Side-chain changes in a minibinder against mitomycin resistance protein

The binder covers a largely helical surface of the bacterial mitomycin resistance protein, where leucines, a tyrosine and neighbouring tryptophans lie alongside a polar, positively charged loop. All structures here are computer models, and the effects on binding are predicted from their interfaces rather than measured.

Target sequence: MLENITGNPGSLRGDGLHLARYPVLRARTLMNPAKVRRSCVRQLTDLPNVGPAVAGMLKMIDIHSPAQLAGRDPLQLYRDICDKSGKRQNPCLLDVMLSITRFMDGEEPQPWWAYTEERKQRFDRV

Starting binder, 73 residues: QGFTDAEEDFFFRILTVFDASPGGGRELLRMLKKDPELHRDMRRFLRMKKAEEGPSFYTKETISRMLKDVEAL

Predicted structure:
Amino acid sequence: MLENITGNPGSLRGDGLHLARYPVLRARTLMNPAKVRRSCVRQLTDLPNVGPAVAGMLKMIDIHSPAQLAGRDPLQLYRDICDKSGKRQNPCLLDVMLSITRFMDGEEPQPWWAYTEERKQRFDRV
Amino acid sequence: QGFTDAEEDFFFRILTVFDASPGGGRELLRMLKKDPELHRDMRRFLRMKKAEEGPSFYTKETISRMLKDVEAL
């Protein structure tokens, strides 16, 4: 279960954002975007971390169902989206691609920011 | 005025959490009503993303819809 979306206060020093700046975030636990039951997944928006906006990006690269994500390379999905859109996307989109391909490969659902450190180590210049 | 990469990641994390949840857009607006600083900064972020050339993490249609709701608060 996630405590909040900003991480530890000490890790934000010097980043320009601070939990004290937004009291509403300090006082509450945000919803878990990866609270997903595998047996209930039918369409893209049933996937962890995927709402209508990310589903639209997946459809842009001809992915219309969760089954099409099994066995896919998350880096290639990210690159295909960037190529189709004509610009580099925020690297957090690659974290989302990691989360949904691993979920469709059988792993437990995780919020996409659980993959950020792995992404930075493996794909430093995305 | 721009945002750092860390600030962009922060705002995208917020937007993604609410985008991925049923009724999340309405809950985001309720949260923004309670925090004027977050409301102001989210509005600035969405305005910047709408004005950027080319596609972004969210489509321009999605950004425009979010901004319309945020500005109506």

Every mutation is in the binder. Each variant is made from, and compared with, the best design so far.

What happens with Phe10Gln in helix 1, Asp41Glu in helix 3 and Glu52Thr in a loop?

Result: This variant is expected to be a weaker binder, so the start is retained. Originally, Phe10 rests against target Leu17, Tyr22 and Leu25, while Asp41 and Glu52 form salt bridges with target Arg21 and Lys87, respectively. Polar glutamine may suit that hydrophobic patch poorly, but the variant cannot be placed reliably, leaving its contacts unknown.

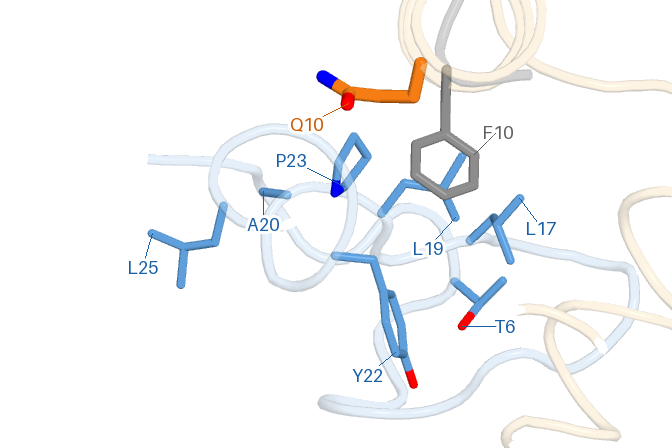
Phe10Gln near target Leu17, Tyr22 and Leu25, with the old side chain gray, the new one orange and target residues blue. Each close-up shows one of several predicted models, with close polar atoms joined by dashes; a bond that most other predictions lack is treated as absent in the text.

How does the binder fare with Asp9Thr and Asp19Ile in helix 1, plus the loop mutation Tyr58Gly?

Result: A much weaker binder is expected, and the start stays. Asp9 hydrogen-bonds to target Asn90, Asp19 grazes target Gly51 through Ala53, and Tyr58 leans on that same alanine. Removing two charges and a ring could undermine these contacts, though the new binding position is uncertain.

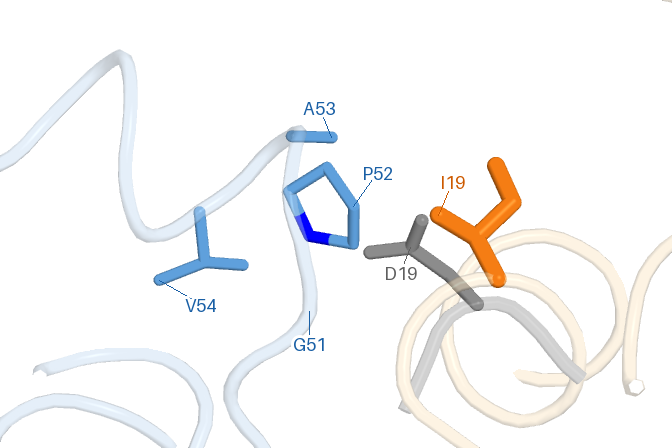
Asp19Ile, overlaid on the earlier pose, near target Gly51, Pro52 and Ala53.

What follows from Arg13Asn in helix 1, Ser21Ala in the next loop and Glu27Ile in helix 2?

Result: The combination is expected to bind more weakly and is dropped. In the start, Arg13 lies against target Trp112 and Trp113, Ser21 touches target Met31, and Glu27 pairs with target Arg28. No dependable pose emerges, but asparagine lacks arginine's reach and isoleucine cannot form a salt bridge.

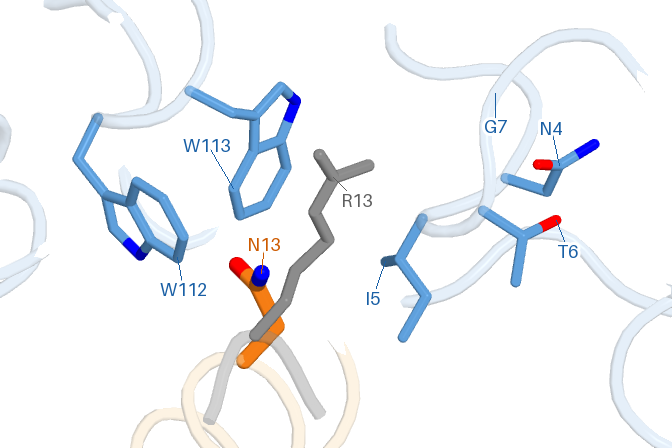
Arg13Asn, overlaid on the earlier pose, near target Trp112 and Trp113.

What is the effect of Asp9Glu in helix 1, Gly23Glu in helix 2 and the loop mutation Phe57Leu?

Result: This is expected to be a much stronger binder, and it becomes the best design so far. Where Asp9 meets target Asn90 and Cys92, the longer Glu9 reaches target Trp112 and hydrogen-bonds to target Thr116, despite the like charge of target Asp95 nearby. Leu57 keeps only target Cys92 among phenylalanine's partners, and position 23 has no consistent contact before or after. Binder Asp5 gains a salt bridge to target Arg88 and contacts with target Asn90 and Pro91, while some packing elsewhere disappears. The new polar links may explain the gain, but no mutation can be credited alone.

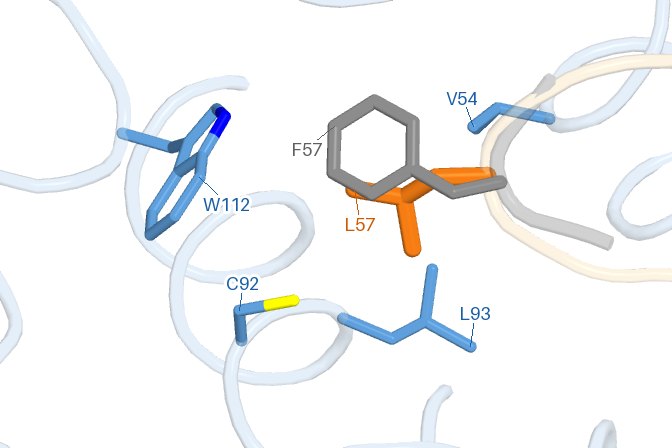
Phe57Leu near target Cys92 and Leu93, with the old binder overlaid on the new pose.

What does reversing a charge in helix 3 with Glu37Lys do?

Result: Much stronger binding is expected, and Lys37 is carried forward. Glu37 forms a salt bridge with target Arg21 and touches target Tyr22, whereas lysine has no lasting partner. The binder shifts: its Arg13 gains target Leu19 and a hydrogen bond to the backbone of target Leu25, and its Phe12 meets target Asn90, although its Phe18 leaves target Leu30. The benefit plausibly comes from this repositioning.

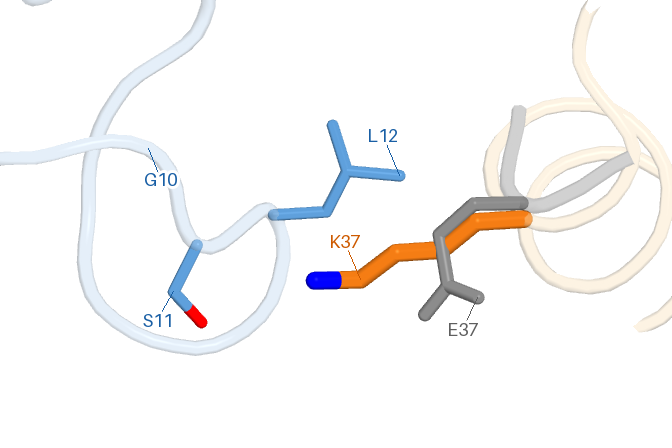
Glu37Lys near target Gly10, Ser11 and Leu12, with the old binder overlaid on the new pose.

How do Glu7Lys in helix 1 and the loop mutations Pro55Lys and Tyr58Arg affect binding?

Result: The variant is expected to be a far weaker binder and is set aside. Lys7 turns a glancing contact with target Asp15 into a salt bridge, and Arg58 settles against target Ala53. However, Pro55 nestles against target Met57, Met60 and Ser85, with backbone hydrogen bonds to target Lys87 and Gln89, while Lys55 merely brushes that lysine. The pose shifts and binder Asp5 loses its partners too. These losses probably outweigh the gains.

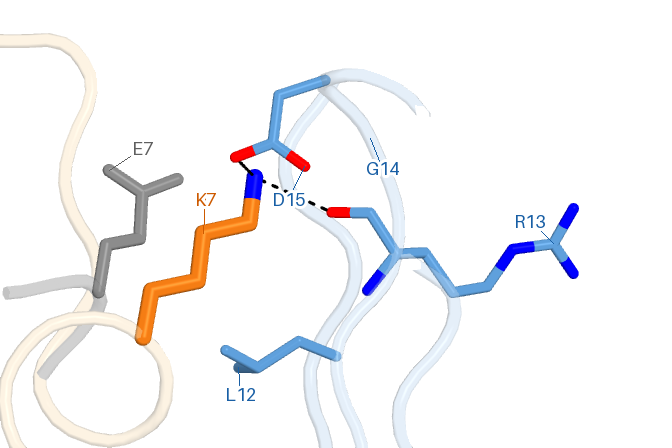
Glu7Lys beside target Gly14 and Asp15.

What about Arg13Leu and Ile14Phe in helix 1, with Asp41Leu in helix 3?

Result: Weaker binding is expected, so none is kept. Leu13 still touches target Trp112 and Trp113 but loses arginine's contacts with target Leu19 and Leu25, including the hydrogen bond. Position 14 meets target Leu25 either way, and position 41 stays unengaged, making the lost arginine the likeliest cause.

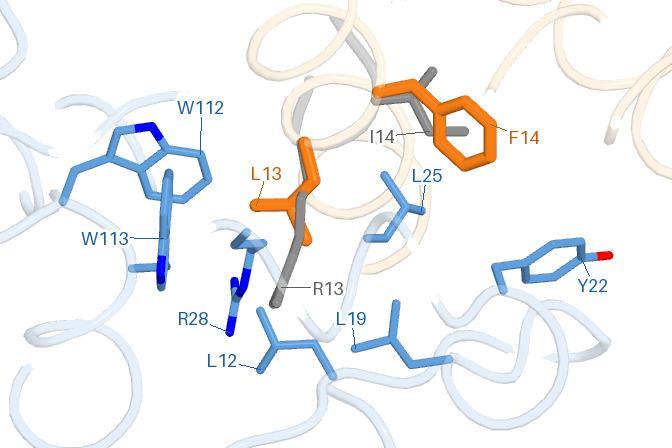
Arg13Leu and Ile14Phe among target Leu19, Leu25, Trp112 and Trp113.

How does the single loop mutation Thr59Met turn out?

Result: It is expected to give a much weaker binder and is discarded. Thr59 sits against target Ala53, while the longer methionine meets target Met57 and the binder moves. Binder Glu7 and Glu9 gain salt bridges, but Asp5 loses its hold on target Arg88, Asn90 and Pro91. Accommodating methionine appears to cost contacts far from the mutation.

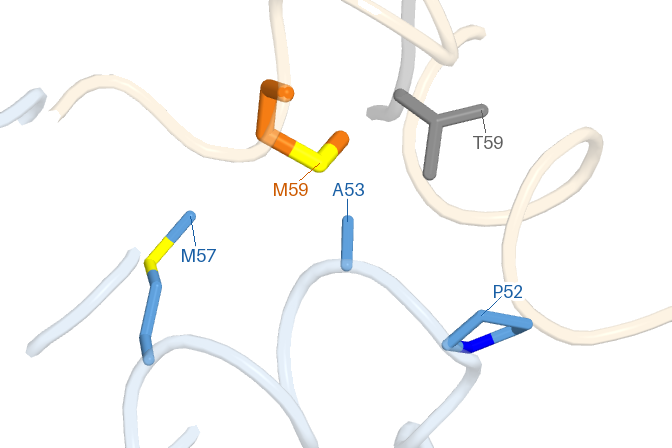
Thr59Met near target Pro52, Ala53 and Met57.

What comes of Ala6Asp and Glu7Ser in helix 1, together with Leu28Val in helix 2?

Result: A stronger binder is expected, and all three mutations enter the best design so far. Ala6 only skims target Asp15, whereas Asp6 forms a salt bridge with target Lys120. Ser7 gives up a faint contact with target Asp15, perhaps easing repulsion between acids. Val28 remains marginal, and binder Met31 gains target Leu25. Better charge matching is a reasonable explanation, although the mutations are not tested separately.

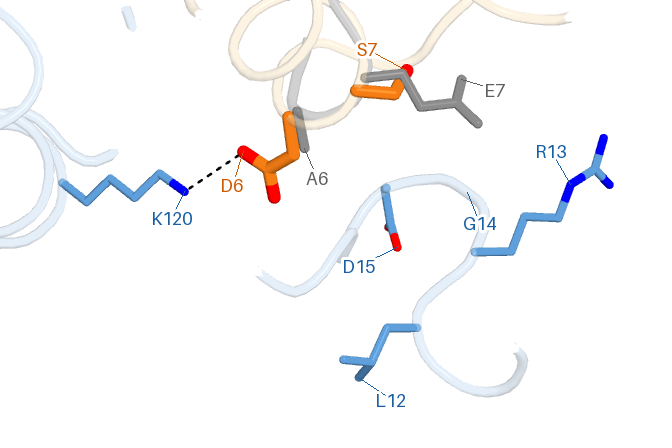
Glu7Ser and Ala6Asp with target Asp15 and Lys120.

What happens when Glu8Trp, Glu27Asp and Lys37Ala alter helices 1, 2 and 3, respectively?

Result: This design is expected to bind more weakly and is not adopted. Trp8 replaces a hydrogen bond to target Asn90 with packing, and binder Asp5 loses its backbone hydrogen bond to the same residue. Asp27 retains target Val24, while position 37 still has no regular partner. The loss of hydrogen bonding may be responsible.

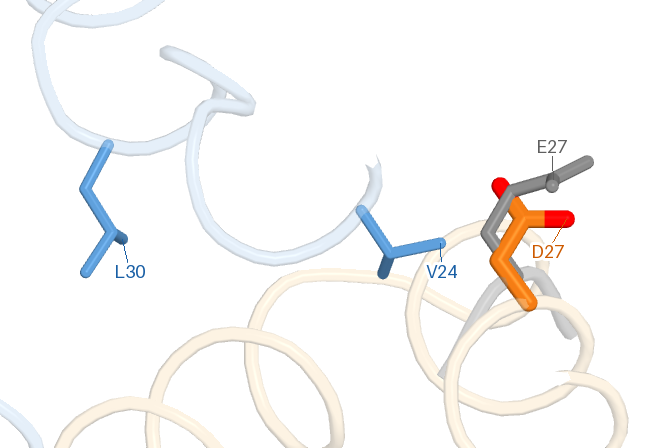
Glu27Asp near target Val24 and Leu30.

Does Leu38Ile in helix 3 alter the prediction?

Result: Binding is expected to be about the same, and Leu38 stays. Both side chains rest on target Tyr22, which seems to accept either shape. Binder Phe11 loses target Leu17 at little apparent cost.

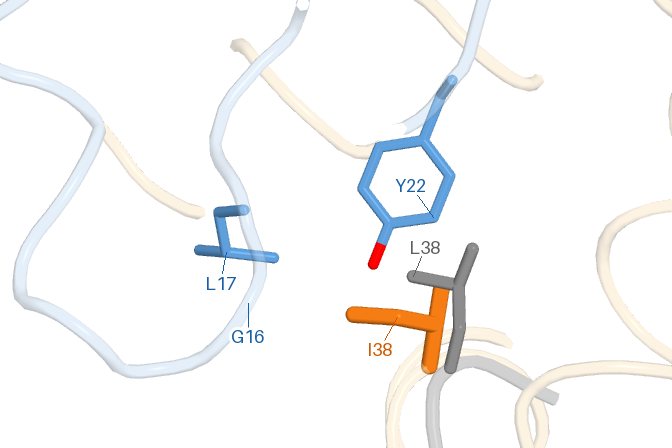
Leu38Ile beside target Leu17 and Tyr22.

Where do Asp5Glu and Phe12Leu in helix 1, plus the loop mutation Ser56Asp, leave the design?

Result: They are expected to make it a weaker binder and are left behind. Glu5 keeps target Arg88 and Pro91 but loses the backbone hydrogen bond to target Asn90, and Leu12 no longer reaches target Trp112. Asp56 turns a light touch on target Lys87 into a salt bridge, though binder Lys49 now lies near that positive charge. The added bridge apparently does not compensate.

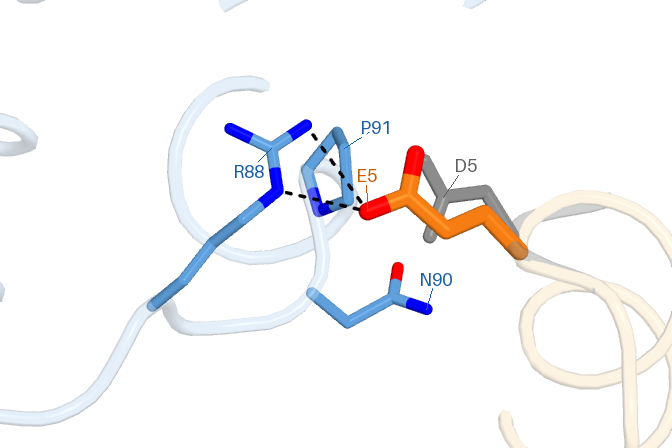
Asp5Glu with target Arg88, Asn90 and Pro91.

What do Glu8Asp and Ile14Thr in helix 1 do alongside Asp41Gly in helix 3?

Result: The expectation is a weaker binder, so the best design so far stands. The shorter Asp8 loses the hydrogen bond to target Asn90, and Thr14 still meets target Leu25 but offers less hydrophobic surface. Position 41 has no stable contact in either form, though glycine may loosen its helix. Any of these could contribute.

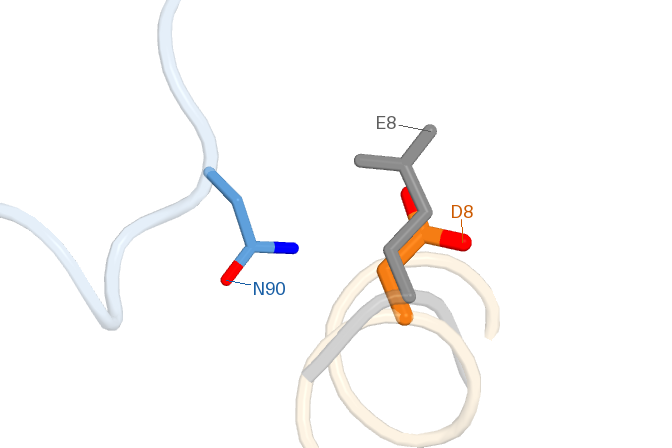
Glu8Asp beside target Asn90.

How does the design respond to Phe10Trp and Arg13Gly in helix 1, with Glu27Ile in helix 2?

Result: It is expected to become a far weaker binder, and the mutations are dropped. Beforehand, Phe10 fits among target Leu17, Leu19, Tyr22 and Leu25, Arg13 spans target Leu19, Trp112 and Trp113, and Glu27 touches target Val24. A larger ring might crowd the patch while glycine leaves a gap, but the modelled placement is too uncertain to tell.

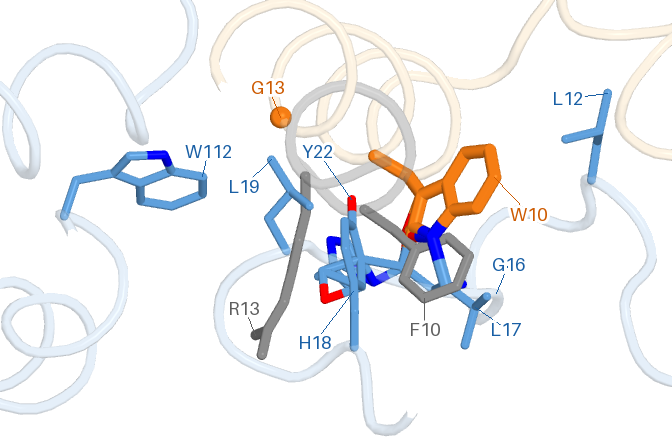
Phe10Trp and Arg13Gly near target Leu17, Leu19, Tyr22 and Trp112.

What changes with Phe11Leu in helix 1, Gly24Leu in helix 2 and the loop mutation Ser56Asn?

Result: Comparable binding is expected, and the variant is not carried forward. Leu24 adds packing against target Ala27 and Leu30, where glycine offers almost none, but binder positions 10 and 11 both lose target Leu17. Asn56, like serine, only grazes the target. Gains and losses may cancel.

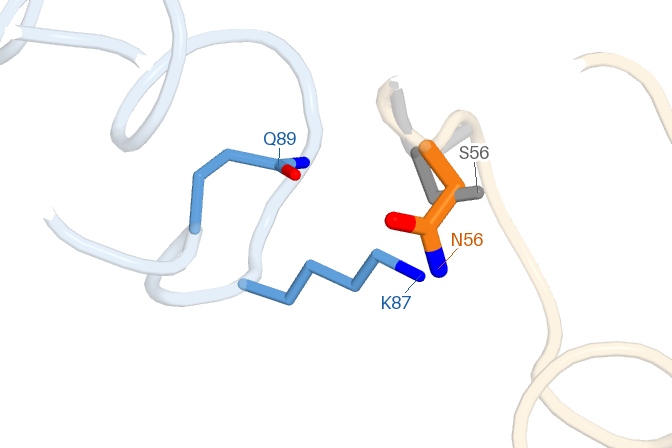
Ser56Asn near target Lys87 and Gln89.

What is the outcome of Asp6Ala and Arg13Gln in helix 1, with the loop mutation Glu52Asp?

Result: This variant is expected to be a weaker binder and is not retained. Ala6 loses the salt bridge to target Lys120, and Asp52 the one to target Lys87. Gln13 keeps target Trp112 and Trp113 but gives up target Leu19 and the hydrogen bond to target Leu25. Each loss could matter, and their shares cannot be separated.

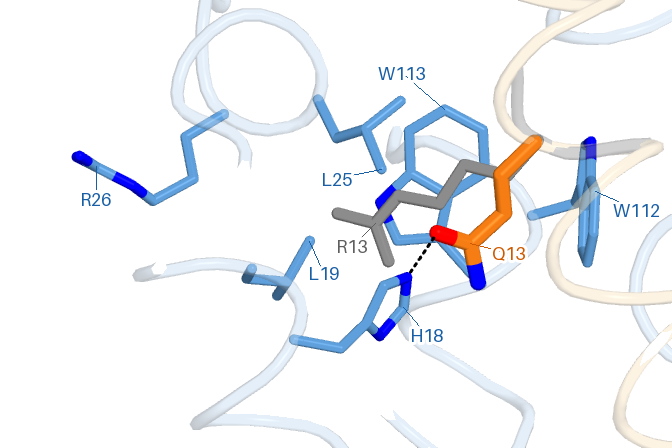
Arg13Gln among target Leu19, Leu25, Trp112 and Trp113.

The overall best design carries Ala6Asp, Glu7Ser, Asp9Glu, Gly23Glu, Leu28Val, Glu37Lys and Phe57Leu. It is expected to be a much stronger binder than the start, and its interface is modelled with confidence.

Final sequence: QGFTDDSEEFFFRILTVFDASPEGGREVLRMLKKDPKLHRDMRRFLRMKKAEEGPSLYTKETISRMLKDVEAL

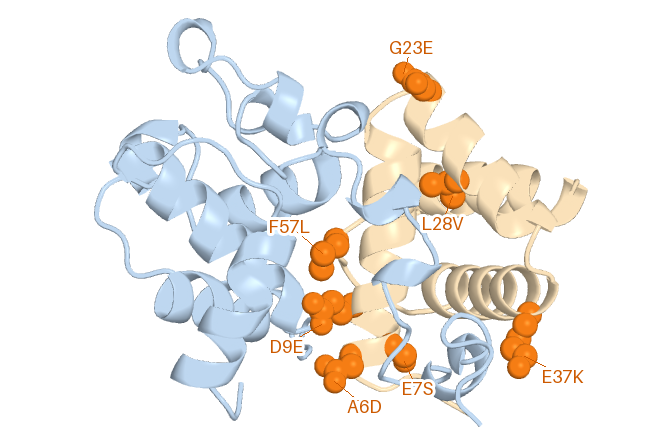
The final complex, with the target pale blue, the binder pale orange and side chains that differ from the start as orange spheres.

The predictions favor an interface carried mainly by binder helix 1. At its centre are aromatic Phe10 in the target's leucine and tyrosine patch, Phe12 against target Trp112, hydrophobic Ile14 on target Leu25, and Arg13, which combines long-range reach with a hydrogen bond. Around these, they favor acids of suitable length: Asp5 for target Arg88, Asp6 for target Lys120, Glu8 for target Asn90, Glu9 for target Thr116 and, from the loop, Glu52 for target Lys87. That binder loop does best with compact Pro55 and Thr59, and helix 3 with lysine rather than glutamate at position 37.

The models argue against replacing binder Phe10 or Arg13, shortening Glu8 or Glu52, and putting long side chains at positions 55 or 59, especially where new contacts come at the expense of those made by Asp5. Only positions 37, 38 and 59 are tested alone, so the other preferences are inferred from combined mutations.